# Residue replacements in a minibinder against a Corynebacterium DUF7426 domain-containing protein

The starting design is a 79-residue minibinder that lays two helices against a DUF7426 domain-containing protein from Corynebacterium.

Target sequence: MRDLREFHDPNLYLPIDGTVYTVKSPNAELGLEIRRFTADPESDPAEEIYFVAKLLGAEYDKDTDSMSGGLWDEMVANGVPYEECMHVGNTAMAHYGVSPEFGEMWWETRLGKERPIQPEDIVAWARRAWEKPVEKEPVEKKPAAKKTTRSRKKTTS

Starting binder: GREELFEELEAEIYRSYERLARIKREVIERAGGSEDDWWYYNRFIANVMIEVEELLERFQRLAEREERRERRRRRRRRR

A model of the two together, with the target as the first chain:
């Protein structure tokens, strides 16, 4: 068996003005907590900022409404505006909580956009995924290996 | 064909969105929050996207099956 790191990089890389900010993949425990939180439509939305902080290696202080530490401090020190720092965190939640494909859509389309994503935006995103070229690499995701295997990680395809 | 499958997928996306939007309103009313709150919006959209990605995967598998059936029919006709 080949070492997984030879062909799989679990981290998220978000470039702003030529600088790439790396959001490390959460460990298994945190990753599971984020997925459960994200999948539960009745979870307490006030908890999301704390998961954002953890993904950034930071801490959120409710009493002062402030974030500090880790990647957050790095971005602030580089002069990244608040809105963009939050965009990094929100993209990480989308990426690790839902999927890399949704994270990409979020990163590219939601900064500075108001308001709610509409159903037609979601359909447009699905149409792009529907029309993507098929990857030629061998994939073990034929029906028998599907939902339970990681070999269907075709970025998408 | 493949385009008809996408039309079905689109309809399912709208249904999922509408159902989850009703749940979002109930959660907001119960919590005393505002629909304008960023945190409610992010969580609602994440819920929708989880379902939409499951739908997309399902429909892509259906499309692959149909394409394989079409290739087999063409090969038989050529013989």
């Amino acid at each position: 068996m080949r070492d997984l790191r030879e062909f799989h990089d679990p981290n998220l890389y978000l470039p702003i003005d030529g600088t790439v900010y790396t959001v490390k993949s959460p460990n298994a425990e945190l990753g599971l907590e984020i997925r459960r939180f994200t999948a539960d439509p009745e979870s307490d939305p006030a908890e999301e900022i704390y998961f954002v902080a953890k993904l950034l290696g930071a801490e959120y202080d409710k009493d002062t409404d402030s974030m500090s530490g880790g990647l957050w401090d790095e971005m602030v020190a580089n002069g990244v505006p608040y809105e963009e720092c939050m965009h990094v965190g929100n993209t990480a939640m989308a990426h690790y909580g839902v999927s890399p494909e949704f994270g990409e859509m979020w990163w590219e389309t939601r900064l500075g956009k108001e308001r709610p994503i509409q159903p037609e935006d979601i359909v447009a995103w699905a149409r792009r995924a529907w029309e993507k070229p098929v990857e030629k690499e061998p994939v073990e995701k034929k029906p028998a290996a599907k939902k339970t295997t990681r070999s269907r990680k075709k970025t998408t395809s | 064909g493949r385009e008809e499958l996408f039309e079905e997928l689109e309809a399912e996306i709208y249904r999922s969105y509408e159902r989850l939007a009703r749940i979002k309103r109930e959660v907001i009313e119960r919590a005393g929050g505002s629909e304008d709150d960023w945190w409610y919006y992010n969580r609602f959209i994440a819920n929708v996207m989880i379902e939409v990605e499951e739908l997309l995967e399902r429909f892509q598998r259906l499309a692959e099956r149909e394409e394989r059936r079409e290739r087999r029919r063409r090969r038989r006709r050529r013989r």

Binder helix 1 runs along target P119, I122, V123 and W130, while helix 2 extends from target P45 past F102 and W106 to W125 and W130. All structures and binding effects here are computed and await experimental testing. Each variant is built on the current lead, initially the starting design, and its replacements are kept only where stated. Residues belong to the binder unless introduced as the target's.

(1) Consider R43D/I45M/M49Y in helix 2. R43 hydrogen-bonds to the backbone of target S43, I45 touches target F102 and I117, and M49 lies against target F102, I122 and W125. Relative to the current lead, predicted affinity is lowered. D43 has no stable partner and Y49 loses target I122, while M45 keeps the same neighbours. Either loss could contribute.

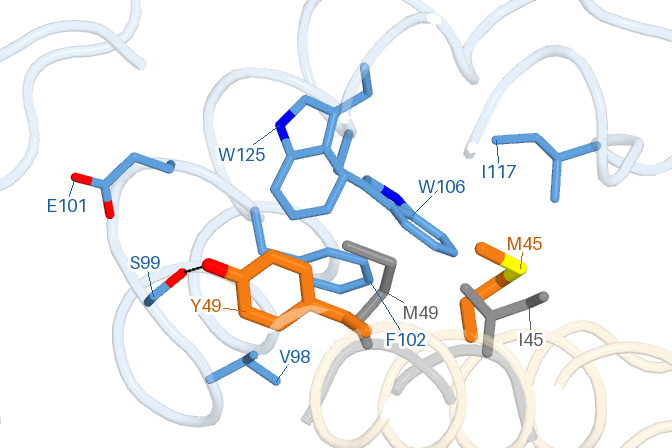
M49Y and I45M near target F102, I117 and W125, with old side chains gray, new ones orange and target residues blue. Throughout, dashed lines are the polar contacts of just the one model drawn; the text follows the consensus of the predictions, so the two can differ.

(2) L9I/M49L alters a helix 1 contact with target W130 and the methionine beside target F102, I122 and W125. Given these replacements, the variant is expected to fall short of the current lead in binding. I9 retains its contact, but L49, like Y49, misses target I122. Flexible, unbranched methionine may fit this hydrophobic patch better.

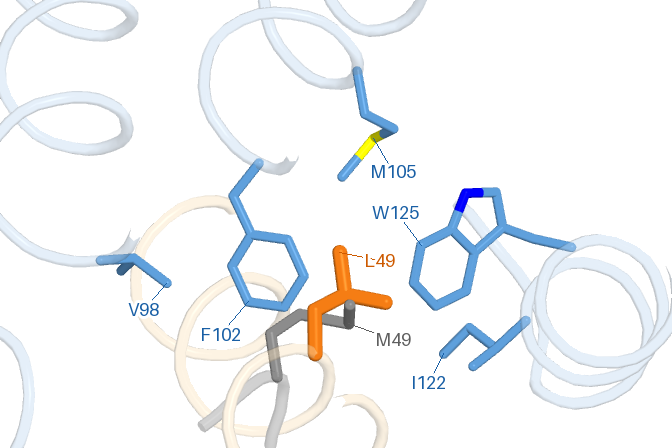
M49L with target F102, I122 and W125.

(3) I45M/N47Q/Q60L changes helix 2, where I45 touches target F102 and I117, N47 hydrogen-bonds to the backbone of target T38, and Q60 meets target W130. This variant's affinity is estimated to be far higher than that of the current lead, and all three replacements are carried forward. M45 now reaches target W106 and I117, Q47 rests on target P41, and L60 stays against target W130. N42 also gains a hydrogen bond to target N90. Better nonpolar packing on the tryptophans is plausible, though no replacement is tested alone.

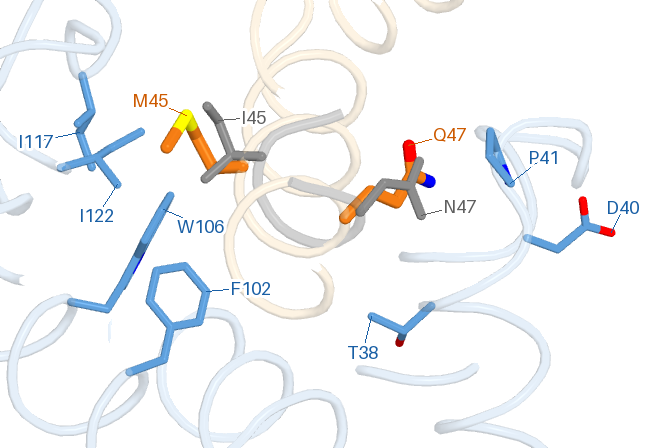
I45M and N47Q with target T38, P41, W106 and I117.

(4) L5S/Y14N affects helix 1, where L5 touches target W130 and Y14 covers target P119 and V123. The pair is predicted to weaken binding greatly. S5 makes no lasting contact and N14 only grazes target P119. Small polar side chains probably leave these hydrophobic surfaces uncovered.

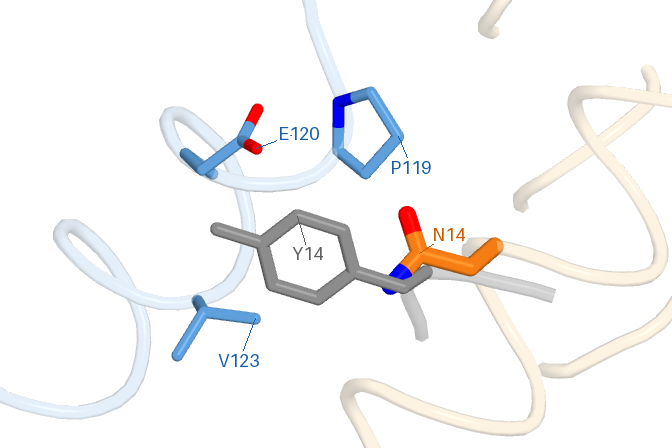
Y14N with target P119, E120 and V123.

(5) Consider R2I/Q47G/I50T. R2 lies on target W130 and hydrogen-bonds to its backbone, Q47 touches target P41, and I50 contacts target T38, A39 and V98. Modelled affinity drops far below that of the current lead. All three new residues make only marginal contact, and the binder shifts. Lost packing and hydrogen bonding are likely causes, and glycine may also destabilize helix 2.

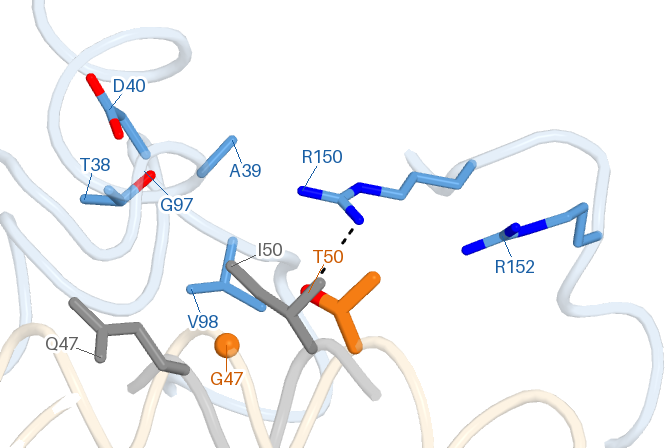
I50T and Q47G with target T38, A39 and V98.

(6) In L20V/M49Q/I50L, the outgoing L20 touches target P41, M49 meets target F102, I122 and W125, and I50 meets target T38, A39 and V98. The variant is expected to fall well short of the current lead in binding. V20 loses contact, while L50 keeps its predecessor's partners. Q49 touches target V98 and F102 but leaves I122 and W125, suggesting that a polar amide suits this patch poorly.

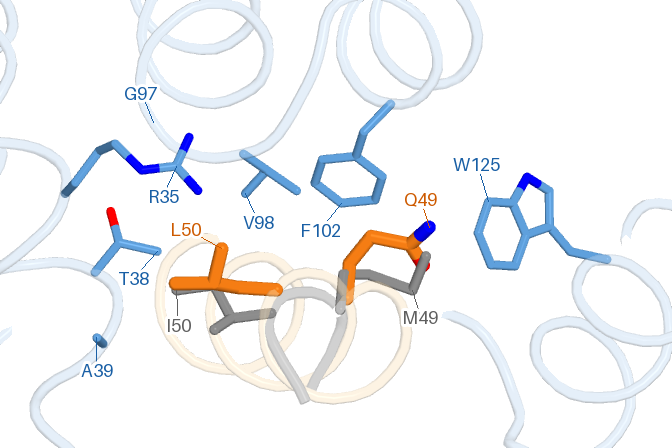
I50L and M49Q with target T38, V98, F102 and W125.

(7) E53L/A63M replaces a glutamate that hydrogen-bonds to target S99, near target E101 and W125, and an alanine against target W130. Affinity is estimated to be lower than that of the current lead. Both tryptophan contacts persist, but leucine cannot form the hydrogen bond. That bond may outweigh the repulsion from target E101, although the bulkier M63 could also contribute.

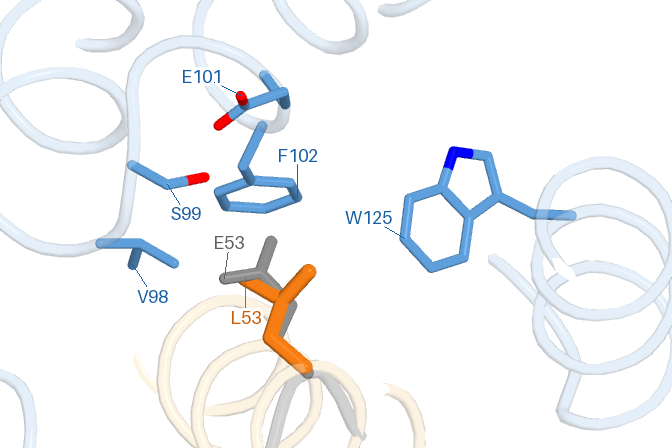
E53L with target S99, E101 and W125.

(8) I13T/Y17L/Y41E changes I13, on target I122 and V123, and Y41, on target P116. It also replaces Y17, which touches target P119 and I122 and hydrogen-bonds to the backbone of target I117. Together they are computed to weaken binding sharply. T13 only brushes its partners, L17 keeps just target P119, and E41 still meets target P116. Thinner packing and the missing hydrogen bond may be responsible.

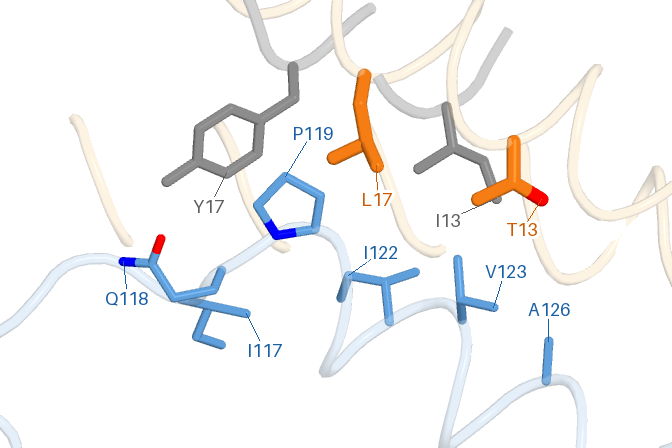
Y17L and I13T with target I117, P119, I122 and V123.

(9) Consider Y14F/R43P. Y14 covers target P119 and V123, while R43 hydrogen-bonds to target S43 and the backbone of target D40. Predicted affinity is lowered relative to the current lead. F14 keeps its contacts and adds target E120. P43 touches target F37, P45 and E48, but cannot donate hydrogen bonds and may distort the helix, making it the likelier cause.

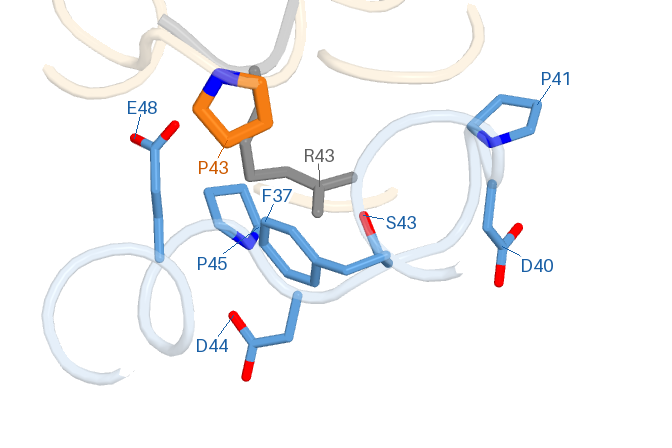
R43P with target F37, D40, S43 and P45.

(10) Y40F/R43E/E53R alters a contact with target P45 and the side chains that hydrogen-bond to target D40, S43 and S99. Given these replacements, binding is expected to fall far short of the current lead's. The binder moves, and none of the new residues holds a stable contact. E43 is plausibly repelled by the acidic loop containing target D40, E42 and D44, though the effects cannot be separated.

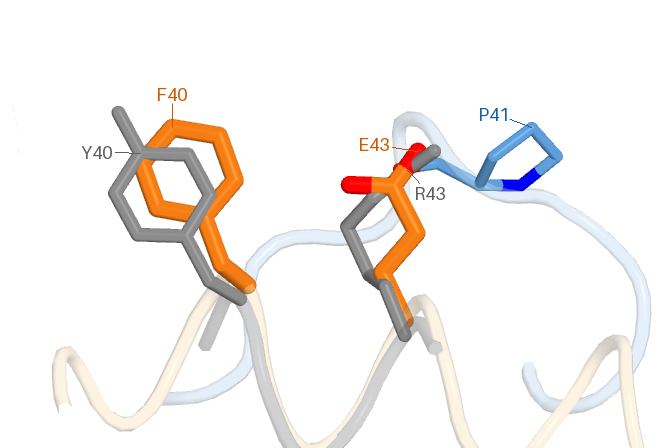
R43E and Y40F near target P41, with the old binder superposed on the new pose.

(11) E57A/E64A replaces two helix 2 glutamates that have no persistent target contact in the current lead. The variant's affinity is estimated to be higher, and both replacements are carried forward. Neither alanine engages the target, but W39 gains target A46, and Y41 gains target W106 and a hydrogen bond to the backbone of target I117. Any effect appears indirect, perhaps through a more stable helix or less negative charge near an acidic target.

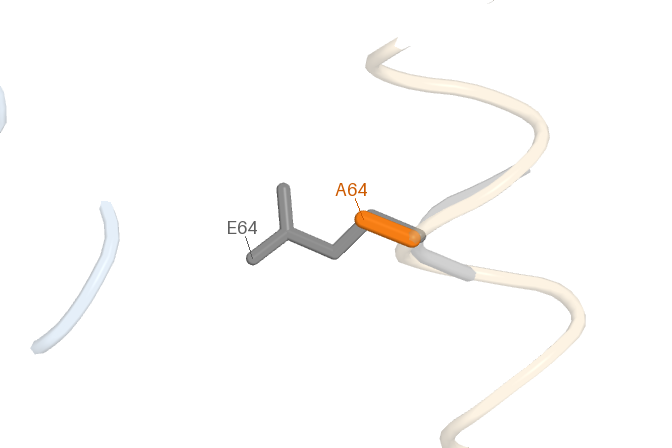
E64A, with the old binder superposed on the new pose and no target residue near enough to draw.

(12) In F6V/L9V/R68K, the outgoing F6 spans target V123, A126, R127 and W130, L9 touches target W130, and R68 has no regular partner. The combination is predicted to weaken binding greatly. Both valines reach only target W130, K68 remains free, and the salt bridge to target R127 passes from E3 to E10. Valine is probably too short to fill the ring's place.

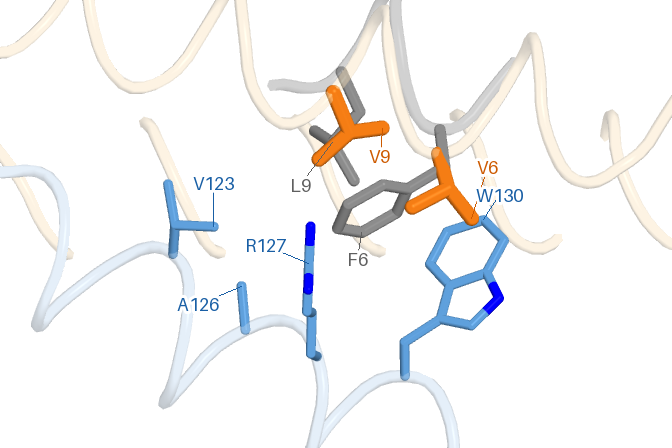
F6V and L9V with target V123, A126, R127 and W130.

(13) Consider R2F/I13A/N42I. R2 hydrogen-bonds to the backbone of target W130, I13 sits on target I122 and V123, and N42 touches target W106. Computed affinity is far lower than the current lead's, and the binder shifts. F2 keeps contact without the hydrogen bond, A13 scarcely reaches target V123, and I42 adds target N90. As in variants 5 and 8, losses at positions 2 and 13 may loosen helix 1.

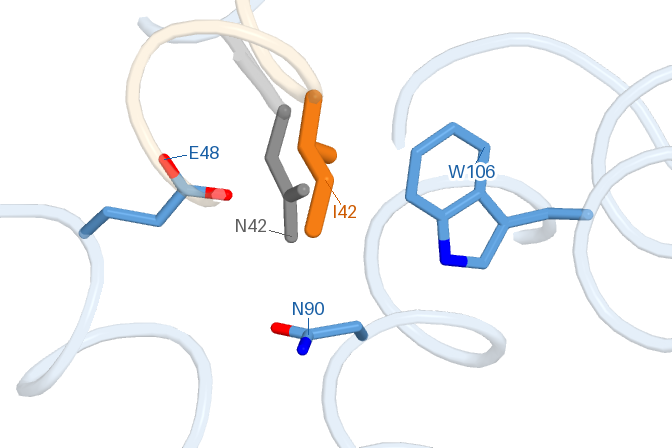
N42I with target E48, N90 and W106.

(14) F6S/Y14F/Y40F changes three aromatics: F6 against target V123, A126, R127 and W130, Y14 against target P119 and V123, and Y40 against target P45. The variant is expected to bind much less tightly than the current lead. Both new phenylalanines preserve their contacts, whereas S6 retains only target W130. Together with variant 12, this suggests that position 6 needs a large side chain.

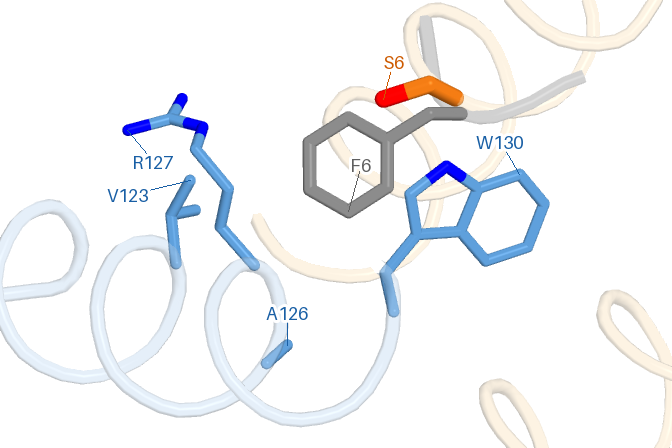
F6S with target V123, A126, R127 and W130.

(15) I13L/M45L/L60Q affects I13 on target I122 and V123, M45 on target W106 and I117, and L60 on target W130. Affinity is estimated to be far lower than that of the current lead. L13 loses target I122, and W38 and W39 shed contacts, while L45 and Q60 keep the same partners. These contacts explain the size of the drop only partly; side-chain shape and polarity may also matter.

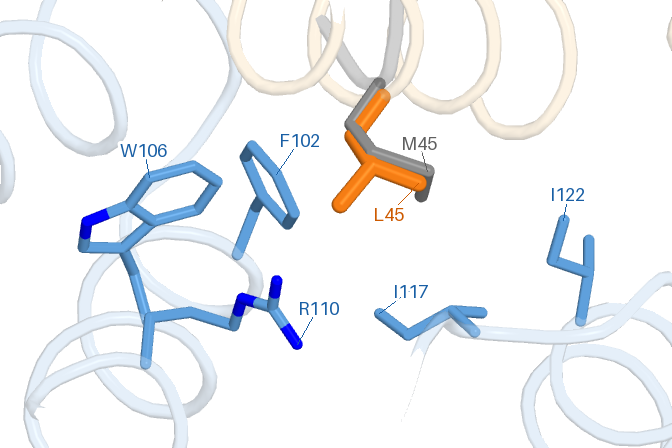
M45L with target F102, W106 and I117.

(16) V27N/Q47N replaces a valine touching target P45 and a glutamine that now hydrogen-bonds to the backbone of target T38. The pair leaves predicted binding essentially unchanged and is not kept. N27 loses contact and N47 only skims target T38 and A39. These interactions seem dispensable, which hints that the gain in variant 3 came from position 45, position 60 or both.

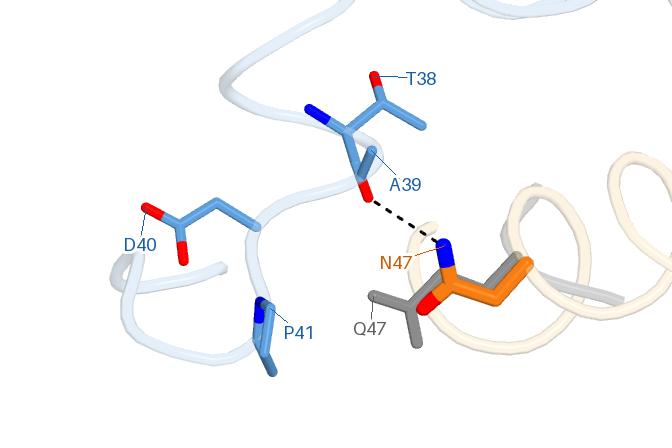
Q47N with target T38, A39, D40 and P41.

The best design overall is variant 11, which carries I45M/N47Q/E57A/Q60L/E64A. Its interface is modelled with confidence, and it is predicted to bind far better than the starting design.

Final binder: GREELFEELEAEIYRSYERLARIKREVIERAGGSEDDWWYYNRFMAQVMIEVEELLARFLRLAAREERRERRRRRRRRR

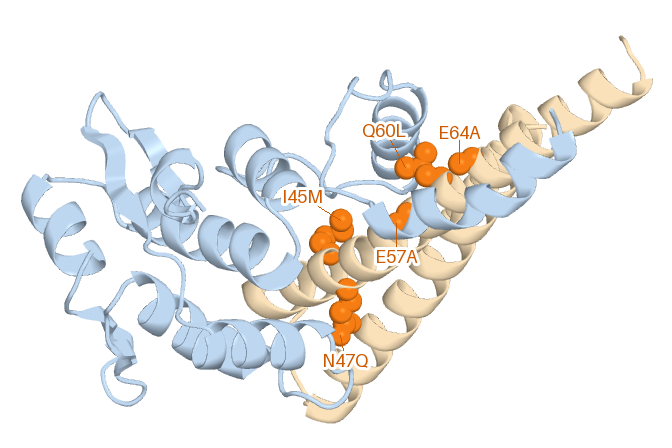
The final complex, with the target pale blue, the binder pale orange and side chains that differ from the start as orange spheres.

Because every variant combines replacements, preferences at single positions remain inferences. On helix 1, the predictions favor large hydrophobic side chains along the target surface from P119 to W130: aromatics at 6, 14 and 17, leucines at 5 and 9, and isoleucine at 13. On helix 2, they favor M45 against target W106 and I117, M49 among target F102, I122 and W125, I50 against target V98, and L60 against target W130.

The favored polar contacts are R2 with the backbone of target W130, R43 with the target's acidic loop around S43, and E53 with target S99. Alanine is preferred to glutamate at 57 and 64 taken together, while 27 and 47 tolerate asparagine. The predictions argue against shrinking the hydrophobic anchors or making them polar, exchanging either methionine, and placing an acidic residue or proline at 43.